A glutamate stands out on one strand of the target, a DUF2577 domain-containing protein from Fusobacterium: the starting nanobody surrounds it with arginine, serine and tyrosine. All structures here are computed, as is every judgement of whether a change helps, harms or preserves binding; nothing is measured.

Target: MKLKQLLMDEGKNIVSMIIESKEMTYSSSNISKIDLIPVGVGNYTLVLNEVVFDFTDEEVEKDGNLKNGVYYFDLGKAKIEVVLR

Starting nanobody: QVQLVESGGGSVQAGGSLRLSCAASGQTDDILVMGWFRQAPGKEREGVAALRVFLGSTYYADSVKGRFTVSLDNAKNTVYLQMNSLKPEDTALYYCAAGSYHAQNPLDVSSYNYWGQGTQVTVSA

Co-folded model of the target and the binder:
């Protein structure tokens, strides 16, 4: 499943999420808001609770791996792990 | 419920190596992070090395970087700590830990809800 599809189609089922990069790590097990918004051509903004992350089309079109109800993605600049209910 | 059993501790001279193992059993599908902690007499338990089970990211305390390596065998639900170039100050009781929720800092004790009983590592000068 592509990251874009997971966030747009399964967003309400996400129990917890981590976004990890060289510069920062964000994690939450209490997801109150998740929204993936297209912004201009070729870019997306992820709103995750009170925090905003920017992604390119290329990044959100990446396929993830699934094991034991956990999706995980390597976007190059960041890694993402998503637990579904 | 997850059970953690450490092994591989022992005594070694400075400059030597040891490899610790931690086998996880029970509801291991829920584990998102595993780590090694240590506690010397009179000191607080401190994070040594950790990894995120699915992302593969590894974390090390500054005092062990370049000397210790954490790794995971998913098929056996076993995490390892390879300890090279051991120093007397590495002497401690080493604990395996596992966490079932996303936590900000894998080297923080608060990131973990399952703990082993510990295995003693003693490094003589």
């Amino acid at each position: 499943m592509k990251l874009k599809q997971l966030l747009m189609d399964e967003g309400k089922n996400i129990v917890s999420m981590i976004i990890e990069s060289k510069e920062m790590t964000y994690s939450s097990s209490n997801i109150s808001k998740i929204d993936l918004i297209p912004v201009g051509v070729g870019n997306y903004t992820l709103v995750l609770n009170e925090v905003v992350f920017d992604f390119t089309d290329e990044e959100v079109e990446k396929d993830g791996n699934l094991k034991n109800g956990v999706y995980y993605f390597d976007l190059g600049k960041a890694k993402i792990e998503v637990v579904l209910r | 419920q997850v059970q953690l059993v450490e092994s591989g501790g022992g005594s070694v001279q400075a400059g030597g190596s040891l490899r610790l193992s931690c086998a996880a059993s029970g509801q291991t599908d829920d584990i998102l992070v595993m780590g090694w902690f240590r506690q010397a007499p009179g000191k607080e338990r401190e994070g040594v090395a950790a990894l995120r089970v699915f992302l593969g990211s590894t974390y090390y305390a500054d005092s062990v970087k370049g000397r210790f390596t954490v790794s995971l065998d998913n098929a056996k639900n076993t995490v390892y700590l390879q300890m090279n170039s051991l120093k007397p100050e590495d002497t401690a009781l080493y604990y395996c830990a596992a966490g079932s929720y996303h936590a900000q800092n894998p080297l923080d004790v608060s990131s973990y809800n399952y703990w082993g009983q510990g295995t003693q590592v003693t490094v003589s000068a």

Numbering is sequential along each chain, not an antibody scheme, and residues are the binder's unless marked as the target's. The glutamate is target E20. Each candidate is compared with its parent, the best design so far.

## Candidate 1

Problem: Which better describes the F54→Y variant: a stronger predicted binder than the parent, or a weaker one?

Solution: A stronger one, and it becomes the parent. In CDR2, F54 lies against target K67, V70, Y72 and E81. Tyrosine keeps that packing and adds a hydrogen bond to target N68, the likely source of the gain.

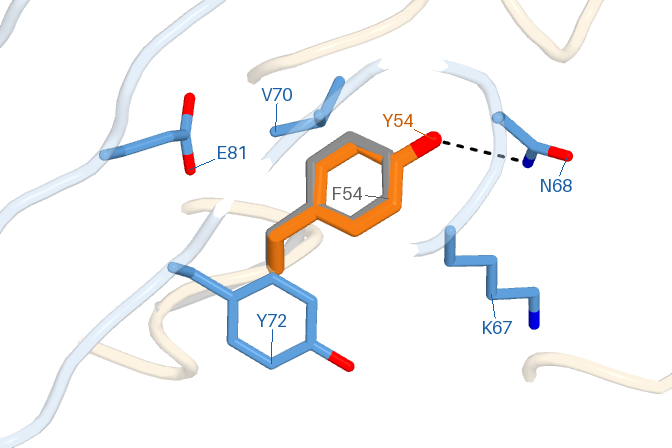
F54→Y, with the old side chain gray, the new one orange, and target K67, N68, V70, Y72 and E81 blue. The close-ups each come from a single predicted structure, whose polar contacts are dashed; a bond that most other predictions lack is treated as absent in the text.

## Candidate 2

Problem: In what direction, if any, would D30→S + Q104→T move predicted binding?

Solution: Upward, so both carry forward. CDR1 position 30 has no lasting contact either way. In CDR3, Q104 hydrogen-bonds to the backbone of target T25 and, through its own backbone, to target S27. Threonine loses the first bond but still rests on target T25 and bonds to target S27. A short hydroxyl side chain may suit this polar strand, though neither change is isolated.

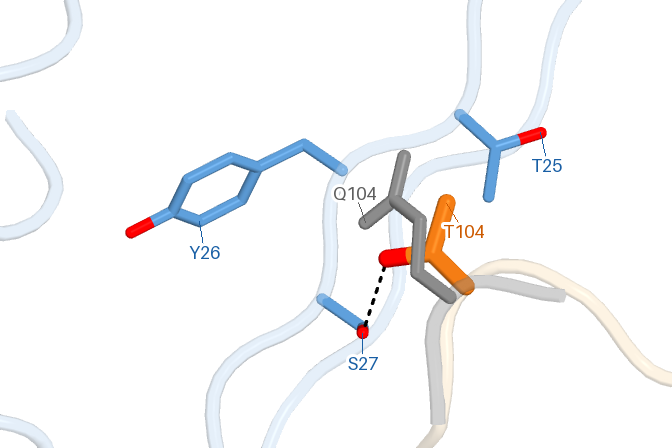
Q104→T beside target T25, Y26 and S27.

## Candidate 3

Problem: How does Y101→F + T104→L change binding?

Solution: It erodes predicted binding, and the parent stays. Both CDR3 positions lose a hydroxyl. Position 101 gives up its faint touch on target S29, while leucine still meets target T25 but loses the bond to target S27, a plausible cost.

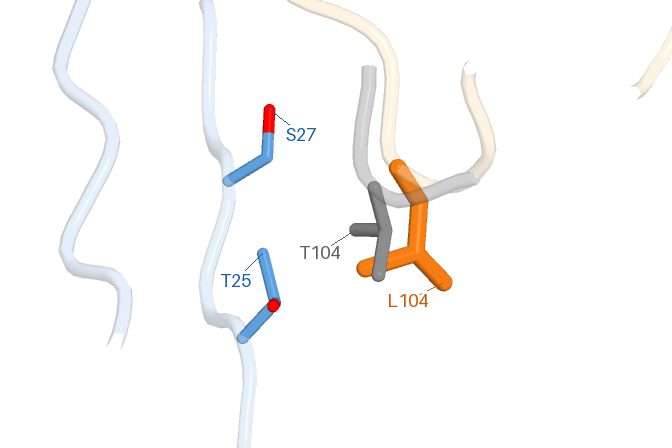
T104→L beside target T25 and S27.

## Candidate 4

Problem: What's the verdict on S57→N + A103→F?

Solution: Unfavourable, with much weaker predicted binding. In the parent, S57 in CDR2 hydrogen-bonds to target E20, and A103 in CDR3 grazes target I18 and S27. The candidate cannot be placed reliably on the target. Asparagine may disturb the bond, or phenylalanine may crowd the strands.

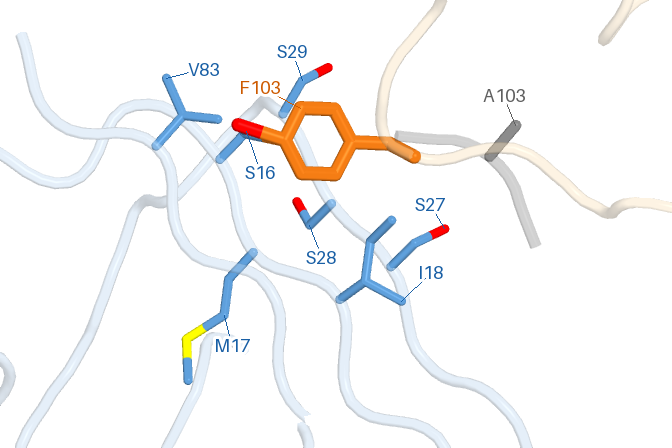
A103→F among target I18, S27 and their neighbours.

## Candidate 5

Problem: Is the Y59→K + N105→H variant predicted to bind more strongly than the parent, or more weakly?

Solution: More strongly, and both changes stay. Y59 in CDR2 gives up a hydrogen bond to target E20, and lysine makes no steady contact instead. CDR3 position 105 has none before or after. The contacts do not explain this gain.

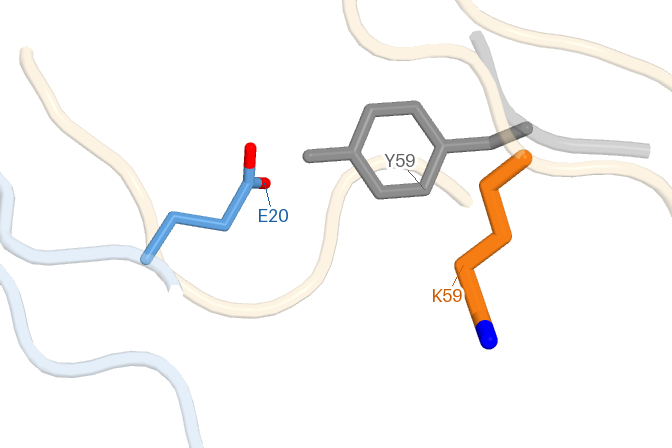
Y59→K near target E20.

## Candidate 6

Problem: Which way, if any, would A103→P + N113→D move predicted binding?

Solution: Sharply downward. In the parent's CDR3, A103 only brushes target I18 and S27, and N113 has no stable target partner. No dependable complex emerges for the candidate, leaving the cause unclear.

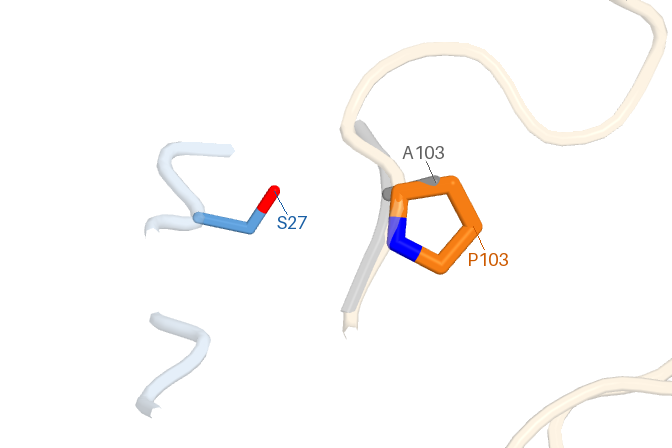
A103→P beside target S27.

## Candidate 7

Problem: Briefly, what does H102→L + T104→Q do to binding?

Solution: It erodes predicted binding severely, leaving no trustworthy placement. In CDR3, H102 packs against target S16, M17, I18 and E81, and hydrogen-bonds to target S16, E81 and the M17 backbone. T104 engages target T25 and S27, as glutamine does in the starting design. Suspicion therefore leans toward leucine, whose branched, nonpolar side chain may fit this partly polar spot poorly.

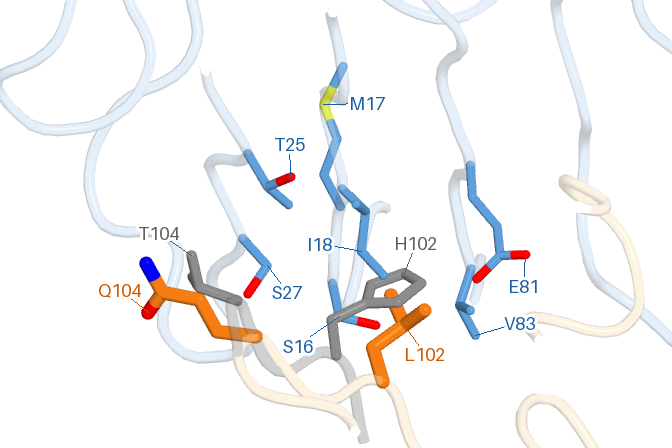
H102→L + T104→Q with target S16, M17, I18, T25, S27 and E81.

## Candidate 8

Problem: What's the verdict on G99→N + Y101→V + H102→N?

Solution: Favourable: predicted binding improves, and all three CDR3 changes are kept. Position 99 still lacks a steady contact, and 101 still skims target S29. The smaller N102 leaves target S16 and M17, keeps the packing on target I18 and the bond to target E81, and bonds through its backbone to target S27.

Elsewhere, L32 gains contact with target E81 as Y54 loses it, and T104 loses its bonds to target S27. No single change can claim the gain.

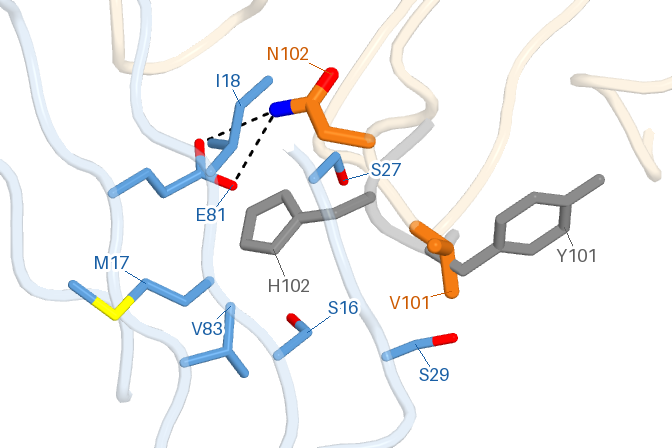
H102→N + Y101→V with target S16, M17, I18, S27, S29 and E81.

## Candidate 9

Problem: Does D29→S make a stronger predicted binder than the parent, or a weaker one?

Solution: Neither; it comes out about equal, and the parent stays. In CDR1, serine still touches target N68 but lacks aspartate's hydrogen bond to it, suggesting that this bond adds little.

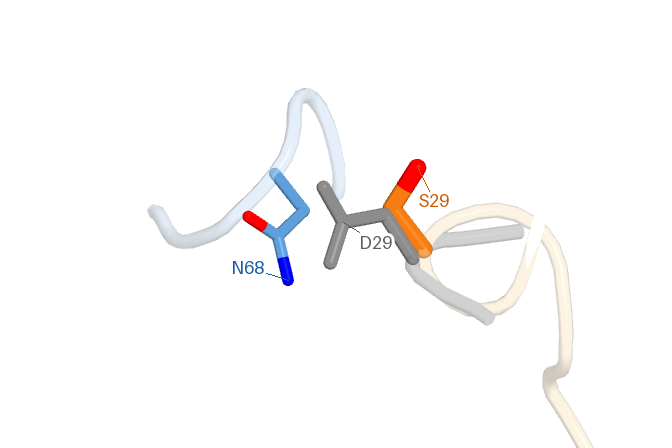
D29→S beside target N68.

## Candidate 10

Problem: In what direction, if any, would L32→F + Y54→R + L55→Q move predicted binding?

Solution: Far downward, with no reliable bound arrangement. In the parent, L32 in CDR1 covers target V70 and E81. Y54 lies on target K67, V70 and Y72 and bonds to target N68, while L55 in CDR2 rests on target K79 and E81. Adding bulk at 32 and making the other two more polar probably disrupts this packing.

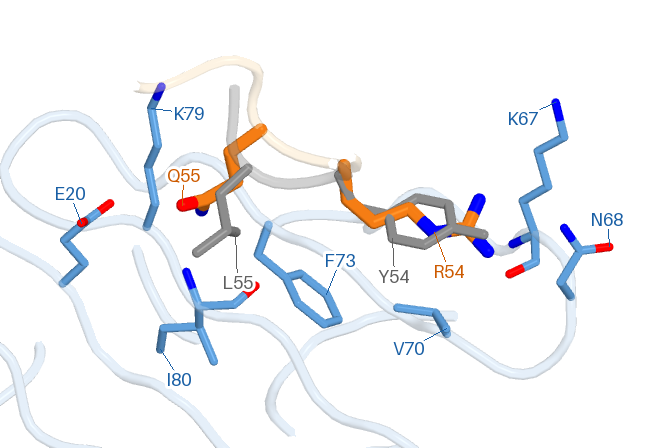
L55→Q + Y54→R, laid onto the parent's pose, near target E20, K67, N68, V70 and K79.

## Candidate 11

Problem: In short, how does Y54→F + A103→L + T104→S change binding?

Solution: It greatly erodes predicted binding, and the docking becomes uncertain. Phenylalanine lacks the hydroxyl for target N68, leucine adds bulk near target I18 and S27, and serine removes a methyl group beside target T25. Any of these could contribute.

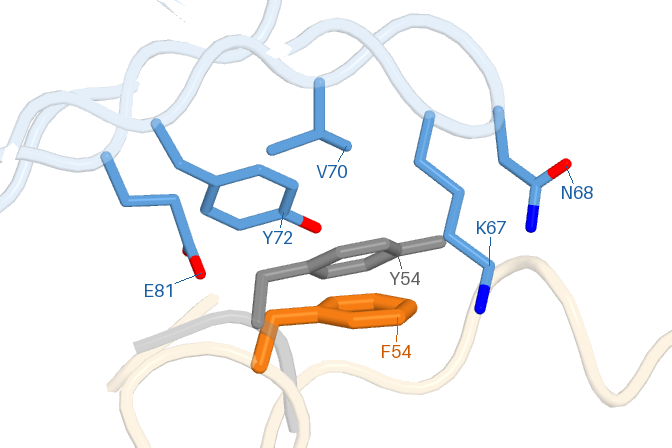
Y54→F with target K67, N68, V70, Y72 and E81.

## Candidate 12

Problem: What's the verdict on P106→V + N113→D?

Solution: Unfavourable, with weaker predicted binding. Neither CDR3 position holds the target before or after. L55 gains contact with target I18 and T104 bonds to the backbone of target S27, so the contacts leave the loss unexplained.

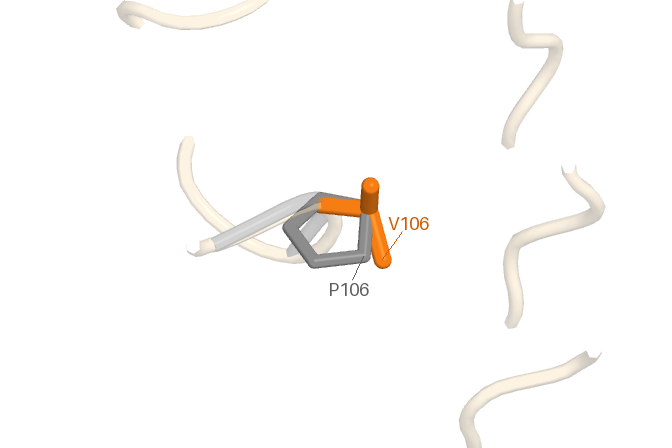
P106→V, with no target residue close enough to draw.

## Candidate 13

Problem: Which better describes the D29→S + A103→P variant: a stronger predicted binder than the parent, or a weaker one?

Solution: A stronger one, and it becomes the parent. Position 29 again keeps touching target N68 without the hydrogen bond, and proline grazes target I18 and S27 as alanine does. Elsewhere, L55 gains packing on target I18, V101 settles against target S29, and T104 bonds to the backbone of target S27.

Since D29→S alone is neutral on the same parent, proline probably helps, perhaps by stiffening CDR3. Candidate 6 has this proline with a different parent and partner change, so context appears to matter.

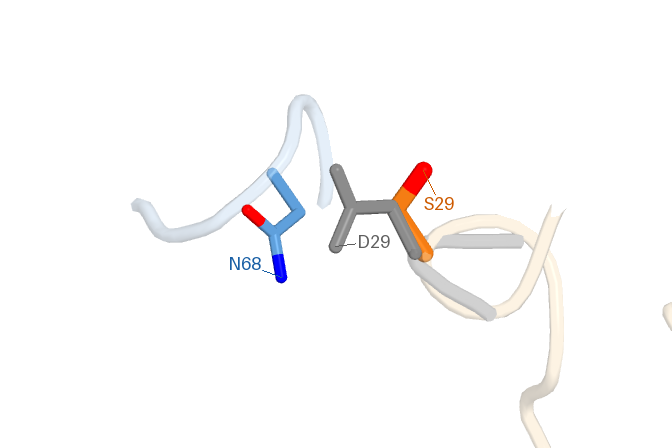
D29→S next to target N68.

## Candidate 14

Problem: Which way, if any, would L32→Y + R52→L + Y54→M move predicted binding?

Solution: Steeply downward, with no credible complex. R52 in CDR2 lies on target I18 and forms a salt bridge with target E20, which leucine cannot do. Methionine removes the ring and hydroxyl facing target K67, N68, V70 and Y72, and tyrosine adds bulk by target V70 and E81. Their effects cannot be separated.

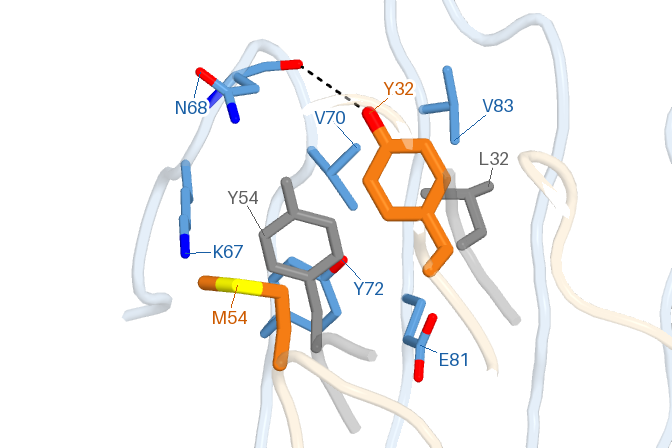
Y54→M + L32→Y with target K67, N68, V70, Y72, E81 and V83.

## Candidate 15

Problem: How does Y54→F + T104→L change binding?

Solution: It erodes predicted binding heavily, and no placement is convincing. The changes remove the hydroxyls that bond to target N68 and the backbone of target S27. Each replacement appears in an earlier design that still docks, so the losses may compound.

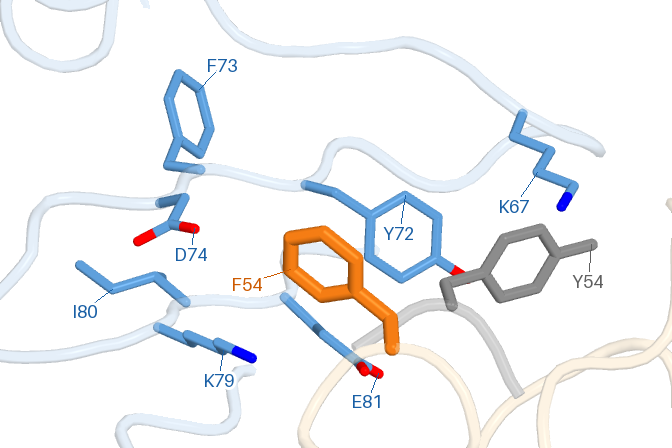
Y54→F with target K67, Y72, K79 and E81.

## Candidate 16

Problem: What's the verdict on Y54→N + V101→I?

Solution: Unfavourable, with far weaker predicted binding. Isoleucine meets target S29 as valine does. N54 bonds to target E81 but abandons target K67, N68, V70 and Y72. L55 shifts its packing from target K79 and E81 to target E20 and Y72, and T104 leaves target T25. Losing the ring is the likelier cause.

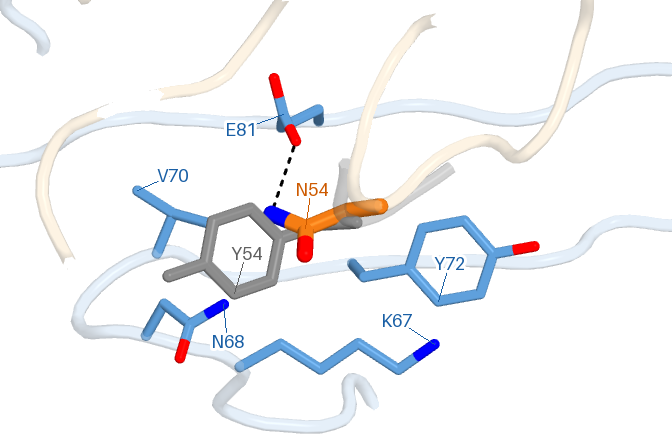
Y54→N with target K67, N68, V70, Y72 and E81.

## Candidate 17

Problem: Is the S29→F + N102→A variant a stronger predicted binder than the parent, or a weaker one?

Solution: A weaker one. Binder position 29 still touches target N68. Alanine keeps the contacts with target I18 and S27 but cannot bond to target E81, which may account for some of the loss. The contacts that L55, V101 and T104 gain in candidate 13 also disappear.

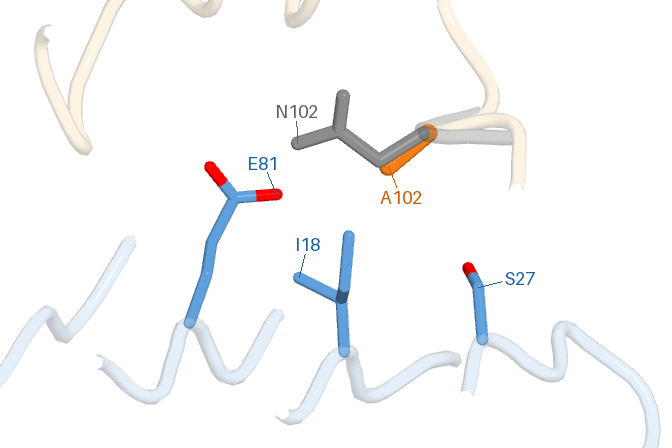
N102→A beside target I18, S27 and E81.

## What the target wants

Candidate 13 is the best overall, with far better predicted binding than the start. It carries D29→S + D30→S + F54→Y + Y59→K + G99→N + Y101→V + H102→N + A103→P + Q104→T + N105→H, and its interface is modelled with confidence.

Final nanobody: QVQLVESGGGSVQAGGSLRLSCAASGQTSSILVMGWFRQAPGKEREGVAALRVYLGSTKYADSVKGRFTVSLDNAKNTVYLQMNSLKPEDTALYYCAANSVNPTHPLDVSSYNYWGQGTQVTVSA

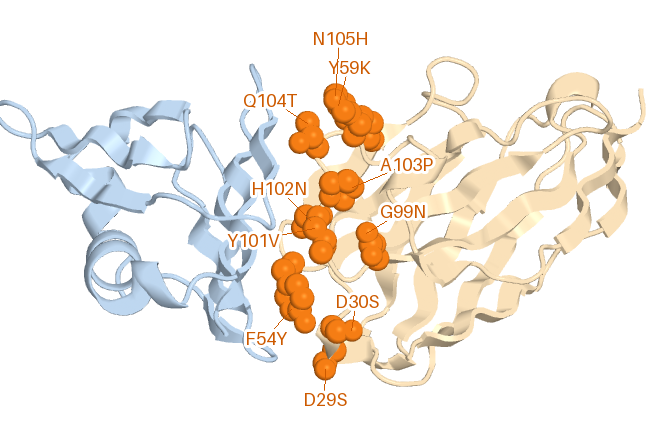
The final complex, with the target pale blue, the binder pale orange and side chains that differ from the start as orange spheres.

The predictions most clearly favour tyrosine at 54, its ring against target K67, V70 and Y72 and its hydroxyl bonded to target N68. They also favour keeping R52 and S57 as partners for target E20, and L32 and L55 as nonpolar cover over the strands, although none of these four is changed alone.

In CDR3, they favour compact side chains: valine at 101 against target S29, a hydrogen-bond donor such as asparagine at 102 for target E81, and threonine at 104 for target T25 and S27. Proline suits 103 in this setting.

They disfavour losing the ring or hydroxyl at 54, and combinations that put bulk at 103, nonpolar side chains at 102 or 104, or aspartate at 113.